Engineer: This site scatters acidic and basic side chains among leucines and a tyrosine, so a binder must cover greasy patches without stranding charges. The target is a lysozyme inhibitor LprI family protein from Pseudomonas viridiflava, possibly just one domain, and the binder is a 67-residue helical miniprotein.

Target: MRKGRKNTADARLNDSYKKLIARAQRQYRSDARLGDEFKAKLKESQRAWLKLRDTNCPLEAFEIEVGQAAYLTTINNCVAGMSLERAAYLDKVLPDI

Starting binder: ESLVERVLKRLREIADDKDADDDDMMFLMYRGQNQEMLLELAEENPDASPSEIVAKLRAEYRKSAAA

Backbone model:
Amino acid sequence: MRKGRKNTADARLNDSYKKLIARAQRQYRSDARLGDEFKAKLKESQRAWLKLRDTNCPLEAFEIEVGQAAYLTTINNCVAGMSLERAAYLDKVLPDI
Amino acid sequence: ESLVERVLKRLREIADDKDADDDDMMFLMYRGQNQEMLLELAEENPDASPSEIVAKLRAEYRKSAAA
């Protein structure tokens, strides 16, 4: 069977991340050092967010046994919510003028 | 330590690598919403190494990104 549609939250976050990189490249096109510094700080921030996601979502599922279907549903819903929130934030960083 | 736990540890190692590129970051963001696929791959490949499972996950991400 063909795999169903991807979770839209992961597509939104990846899209927001890619678009932000593109905005930074345009904004800093005449100053490559500043563009590189911005992208490095963005990557570091996103790395911290990944760690927050990976520790927070098991916390939300704390009282559910790992083998239960509700555990995966809770993890997936938590990840989706955090991802949509993060995408909205990244859309507002470095707005076009 | 189960294969799933070892794969999650390997994914964390990639995430903590300061040399991770933007494709690695996007793969890791994608992986967070595909826990079911991790479980399926581990079940289907009980003798696989964690690196082999990560490679399969990355291949699936690339298929999804191309679609």

Analyst: Every structure and binding change here is a computer's prediction, not a measurement. Replacements are always in the binder, and each mutant is built on the running best and compared with it.

Engineer: Binder M29, in helix 2, rests against target L13, Y17 and Q46. What does M29→I do?

Analyst: It is predicted to be neutral. Isoleucine shifts toward target D10, L13 and N14 and keeps the backbone hydrogen bond to R53, apparently an even trade. The starting design remains the running best.

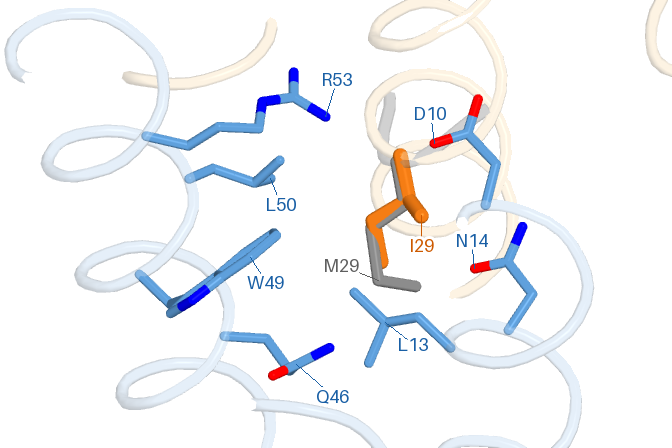
M29→I near target D10, L13, N14 and Q46, with the old side chain gray, the new one orange and target residues blue. Here and below, any dashes link polar atoms that lie close in one sampled model; the text follows the consensus of the predictions, so the two can differ.

Engineer: And A15→Q/M25→Y/M29→L? Binder A15, in helix 1, grazes target R47 and L50, while M25, in helix 2, lies across Y17, K43, Q46 and R47.

Analyst: This is predicted to weaken binding greatly. No reliable pose emerges, so the contacts offer no explanation.

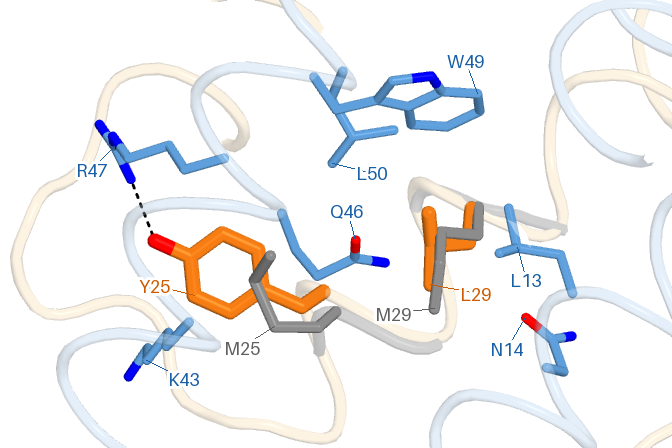
M29→L and M25→Y near target L13, K43, Q46 and R47.

Engineer: What about A15→W/Y30→Q? Binder Y30, in the loop after helix 2, leans on target D10.

Analyst: The pair is predicted to be strongly deleterious, again without a trustworthy pose. Tryptophan may be too bulky there, but its effect cannot be separated from glutamine's.

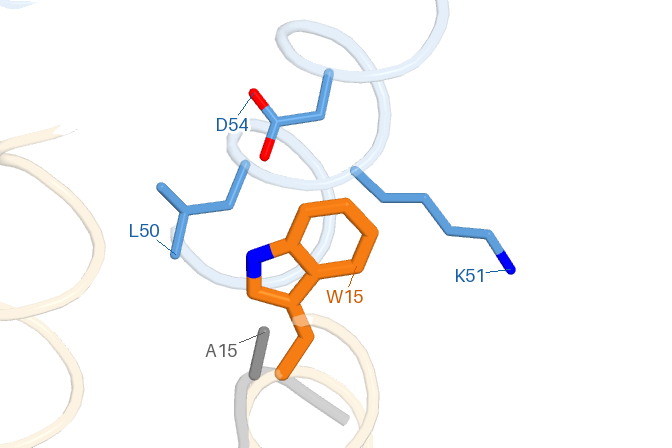
A15→W near target L50, K51 and D54.

Engineer: Take R12→Q/L28→D/E36→L. Binder R12, in helix 1, bonds to target D54 and the L50 backbone. Binder L28, in helix 2, covers target L50, and E36, in helix 3, skims L72 and N76.

Analyst: Binding is predicted to weaken sharply. Aspartate pairs with target R47 and the new leucine meets L72, but R12's bonds and the cover on L50 from position 28 disappear. Those losses probably outweigh the gains.

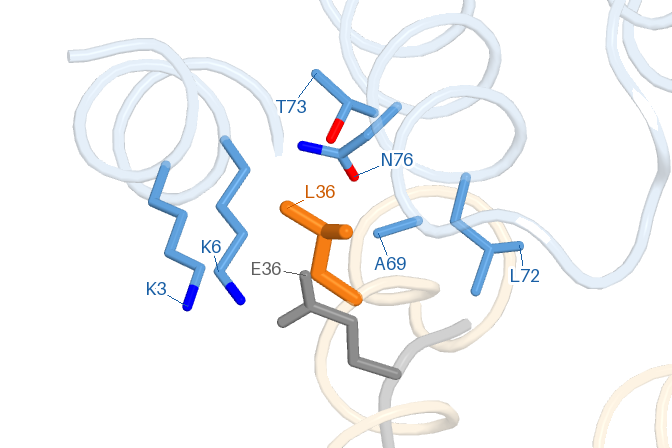
E36→L near target K6, L72 and N76.

Engineer: What if Y30→S alone replaces the ring beside target D10?

Analyst: That is predicted to be beneficial and becomes the running best. Serine still touches target D10 and adds a hydrogen bond to N14, while the backbone of binder G32 now bonds to D10. A small hydroxyl side chain likely lets the loop settle against this polar patch.

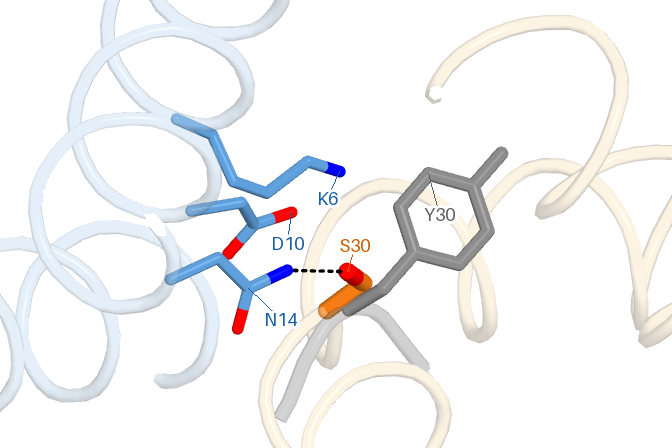
Y30→S near target K6, D10 and N14.

Engineer: How does M25→E/Q33→N fare? Binder M25 now also reaches target L50, and Q33, in helix 3, bonds through its backbone to D10.

Analyst: It is predicted to be highly deleterious, with no dependable pose. Burying a carboxylate in methionine's place could be costly despite the basic neighbours, though neither replacement is isolated.

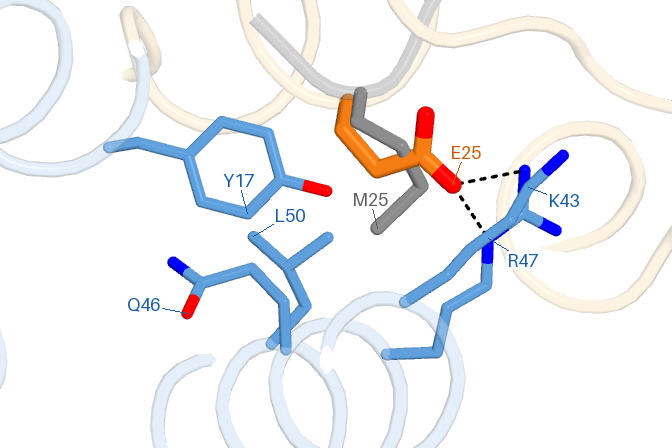
M25→E near target Y17, K43, R47 and L50.

Engineer: Consider M26→F/R31→G/G32→A. Binder M26, in helix 2, contacts target N14, Y17 and K18. At the start of helix 3, binder R31 pairs with target D54 but sits near positive R53, and G32 bonds to D10.

Analyst: The set is predicted to weaken binding. Phenylalanine keeps methionine's partners, but binder positions 31 and 32 lose steady contact, and binder D22 leaves target Y17 and I21. Either loss could be responsible.

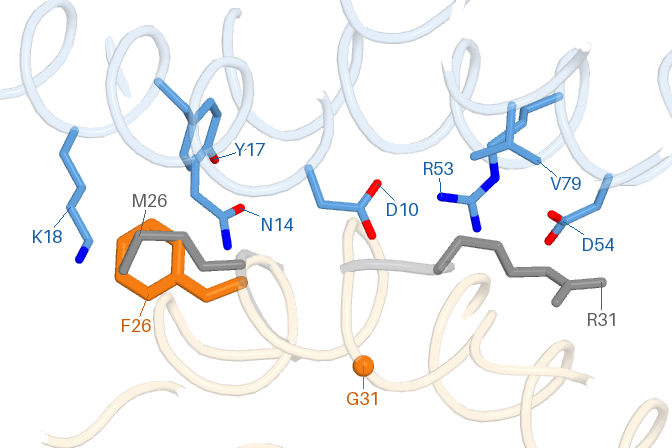
M26→F and R31→G near target N14, Y17, R53 and D54.

Engineer: What of A15→I/Q33→F, replacing the alanine near target L50 and the glutamine whose backbone bonds to D10?

Analyst: Together they are predicted to weaken binding substantially. Isoleucine nestles against target R47, L50 and K51, but binder R12 loses its hold and phenylalanine finds no stable partner. Losing anchors in separate places may explain it.

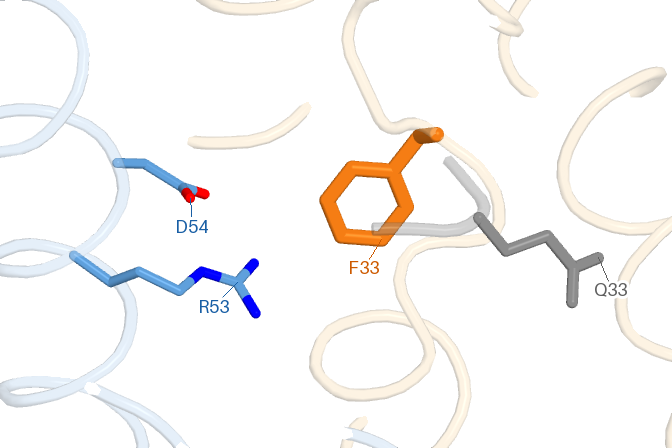
Q33→F near target R53 and D54, with the old binder laid onto the new pose.

Engineer: And M25→Y by itself, where methionine spans target Y17, K43, Q46, R47 and L50?

Analyst: It is predicted to be deleterious. Tyrosine hydrogen-bonds to target R47 and still touches K43 and L50, but abandons Y17 and Q46. Satisfying its hydroxyl may draw the ring out of position.

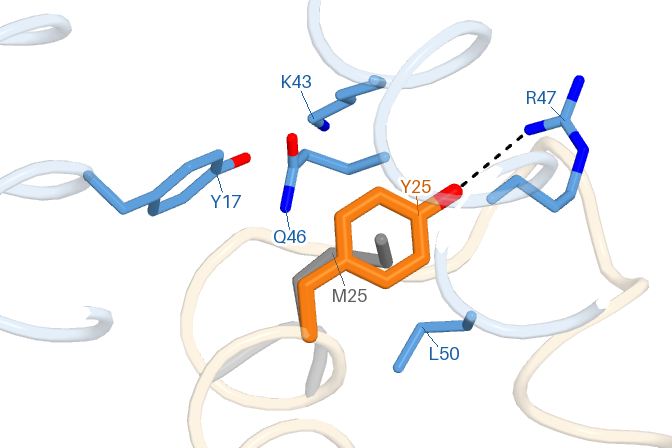
M25→Y near target Y17, K43, Q46, R47 and L50.

Engineer: What happens with A15→I/M29→Q? The alanine hardly reaches target R47 and L50, and the methionine lies against L13, Y17 and Q46.

Analyst: Binding is predicted to stay about the same. Glutamine hydrogen-bonds to target N14 and Q46, and isoleucine meets R47, L50 and K51, but binder R12 again lets go. The changes seem to cancel, and the Y30→S design remains the running best.

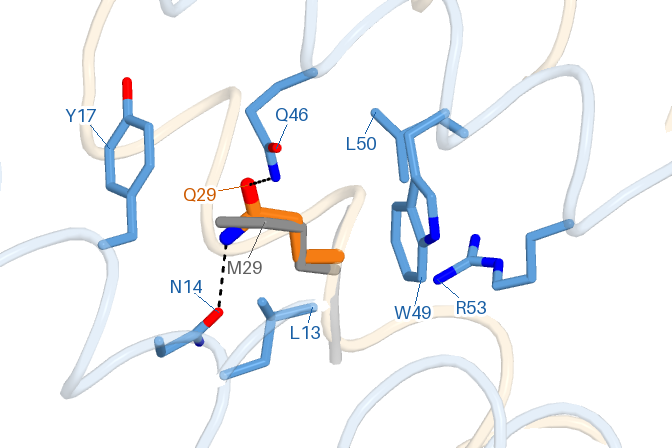
M29→Q near target L13, N14, Y17 and Q46.

Engineer: Suppose it is A15→I/M29→Q/G32→A, also replacing the glycine whose backbone bonds to target D10.

Analyst: This is predicted to strengthen binding, and all three carry forward. Alanine keeps that bond, and the backbone of binder R31 now joins it on target D10. Only G32→A distinguishes this from the previous mutant, so it earns the credit in this setting, perhaps by steadying the start of helix 3.

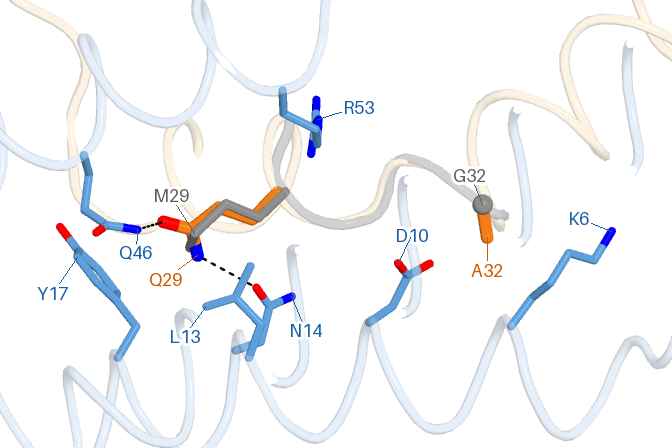
M29→Q and G32→A near target D10, N14, Q46 and R53.

Engineer: How about D16→S/M25→Q/E36→L? Binder D16, in helix 1, forms a salt bridge with target K51, M25 sits by Y17, and E36 now touches K3.

Analyst: The combination is predicted to be severely deleterious, and its placement is uncertain. Removing a charge pair while making position 25 polar is a plausible cause, though no contacts confirm it.

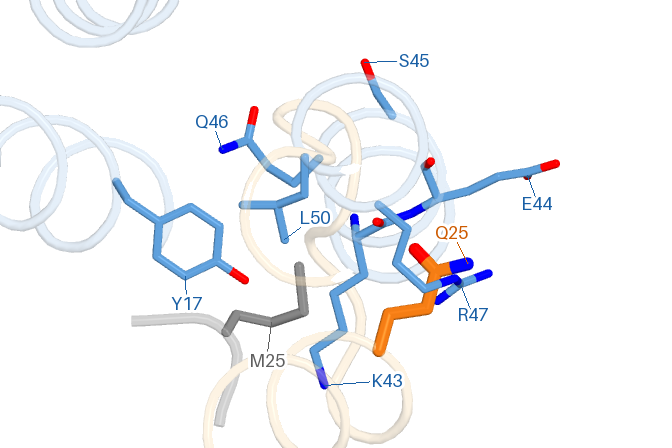
M25→Q near target Y17, K43, Q46 and R47, with the mutant laid onto the earlier design's pose.

Engineer: And D22→E/M25→P? Binder D22, in helix 2, hydrogen-bonds to target Y17 and pairs with K43, both of which M25 also touches.

Analyst: Binding is predicted to weaken drastically, with no credible pose. Proline could distort helix 2, and glutamate could overshoot aspartate's partners.

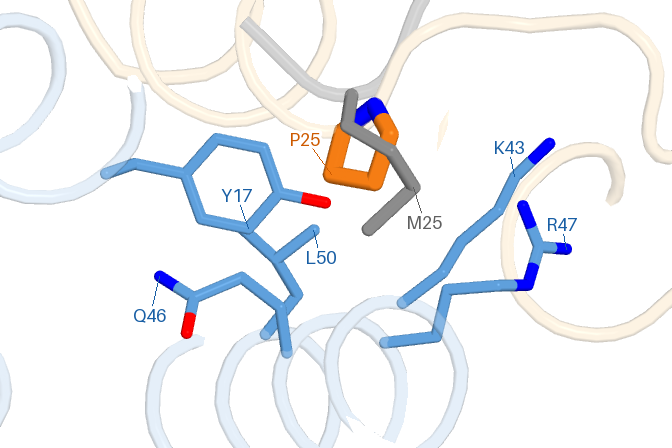
M25→P near target Y17, K43, Q46 and R47.

Engineer: Take D16→E/L28→H/R31→D. The original binder residues engage target K51, L50 and D54, respectively, with R31 still close to R53.

Analyst: This is predicted to be strongly deleterious. The new aspartate pairs with target R53 but faces negative D54, probably swapping one repulsion for another. Histidine stays on target L50, but glutamate misses K51 and binder D22 loses its bond to Y17.

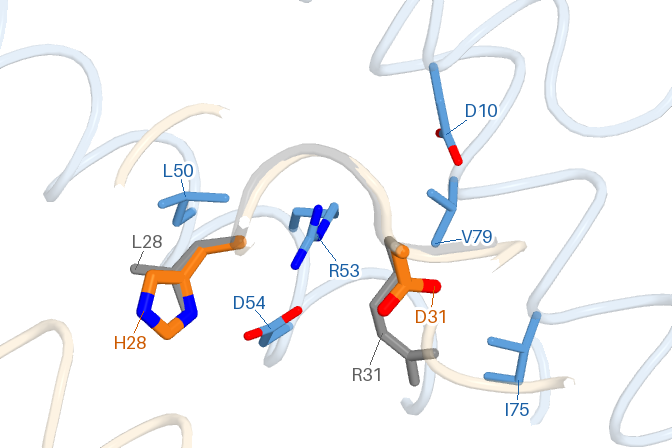
R31→D and L28→H near target L50, R53 and D54.

Engineer: What about R31→G/E40→K? Besides pairing with target D54, the arginine touches R53 and V79. Binder E40, in helix 3, has no lasting partner.

Analyst: The pair is predicted to be beneficial and becomes the running best. Glycine keeps the backbone bond to target D10, lysine finds no steady partner, and binder Q35 and L39 gain contact with target I75 and L72. Relieving repulsion with R53 may help, but neither replacement is isolated, and R31→G also appeared in a mutant predicted to bind more weakly.

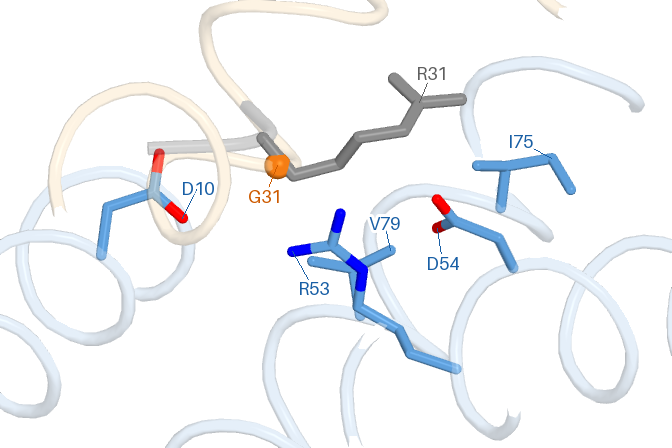
R31→G near target D10, R53, D54 and V79.

Engineer: How does M25→F compare, with methionine against target Y17, K43, Q46 and R47?

Analyst: It is predicted to be neutral, so methionine stays. Phenylalanine keeps those partners and adds target L50, although binder A20 loses its backbone bond to K43. This suggests that tyrosine's problem is its hydroxyl more than its ring, though the backgrounds differ.

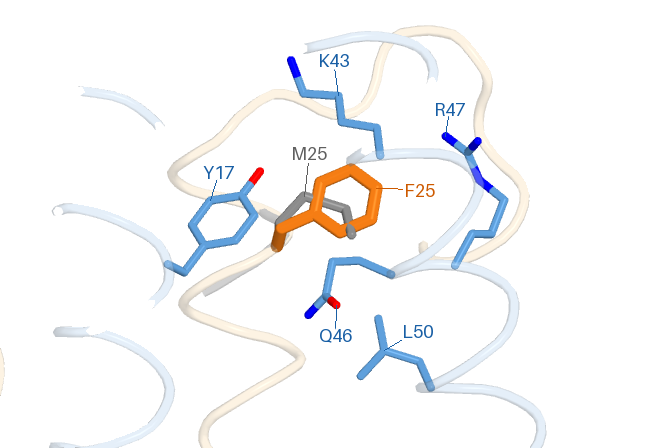
M25→F near target Y17, K43, Q46, R47 and L50.

Engineer: And M26→F/Q33→F, where methionine contacts target N14, Y17 and K18, and glutamine's backbone bonds to D10?

Analyst: These are predicted to weaken binding. Both phenylalanines preserve those contacts, but binder D22 loses target Y17 and K43. It leaves Y17 in both mutants containing M26→F, hinting that the ring disturbs it.

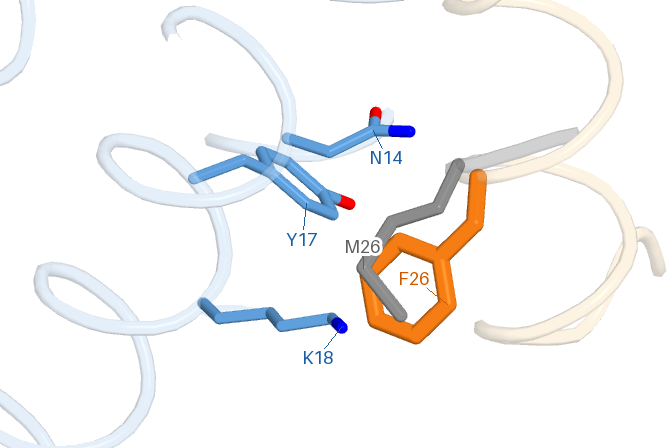
M26→F near target N14, Y17 and K18.

Engineer: Which design comes out best overall?

Analyst: The one carrying A15→I/M29→Q/Y30→S/R31→G/G32→A/E40→K. It is predicted to bind far more strongly than the start, with a confidently modelled interface.

Final binder: ESLVERVLKRLREIIDDKDADDDDMMFLQSGAQNQEMLLKLAEENPDASPSEIVAKLRAEYRKSAAA

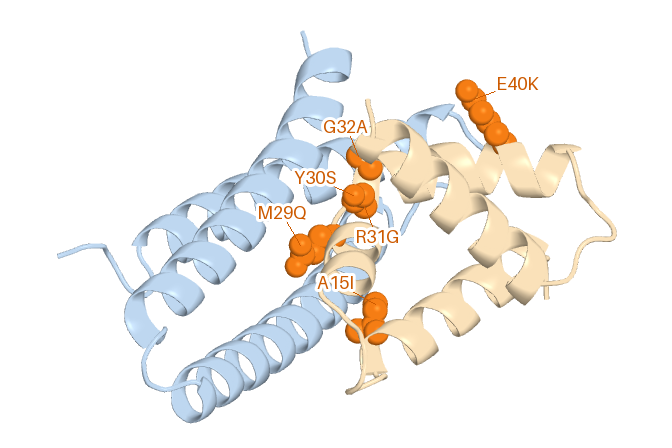
The whole final complex, with the target pale blue, the binder pale orange and side chains that differ from the start as orange spheres.

Engineer: So what does this target want from a binder?

Analyst: The predictions favor a nonpolar centre: methionine or phenylalanine at binder position 25 beside target Y17, methionine at 26, and leucine at 28 over target L50. Around it, they favor keeping aspartates at binder positions 16 and 22, facing target K51 and K43. Binder I15 against target L50, and Q29 bonding to N14 and Q46, fit but show no gain as a pair.

Near target D10 they favor small residues, with binder S30 bonding to N14 and the backbones of G31, A32 and Q33 bonding to D10. Further along, binder Q35 and L39 cover target L72.

They disfavor tyrosine at binder position 25. On weaker evidence from combined replacements, they also disfavor polar residues or proline there, phenylalanine at 26 or 33, and aspartate at 28 or 31.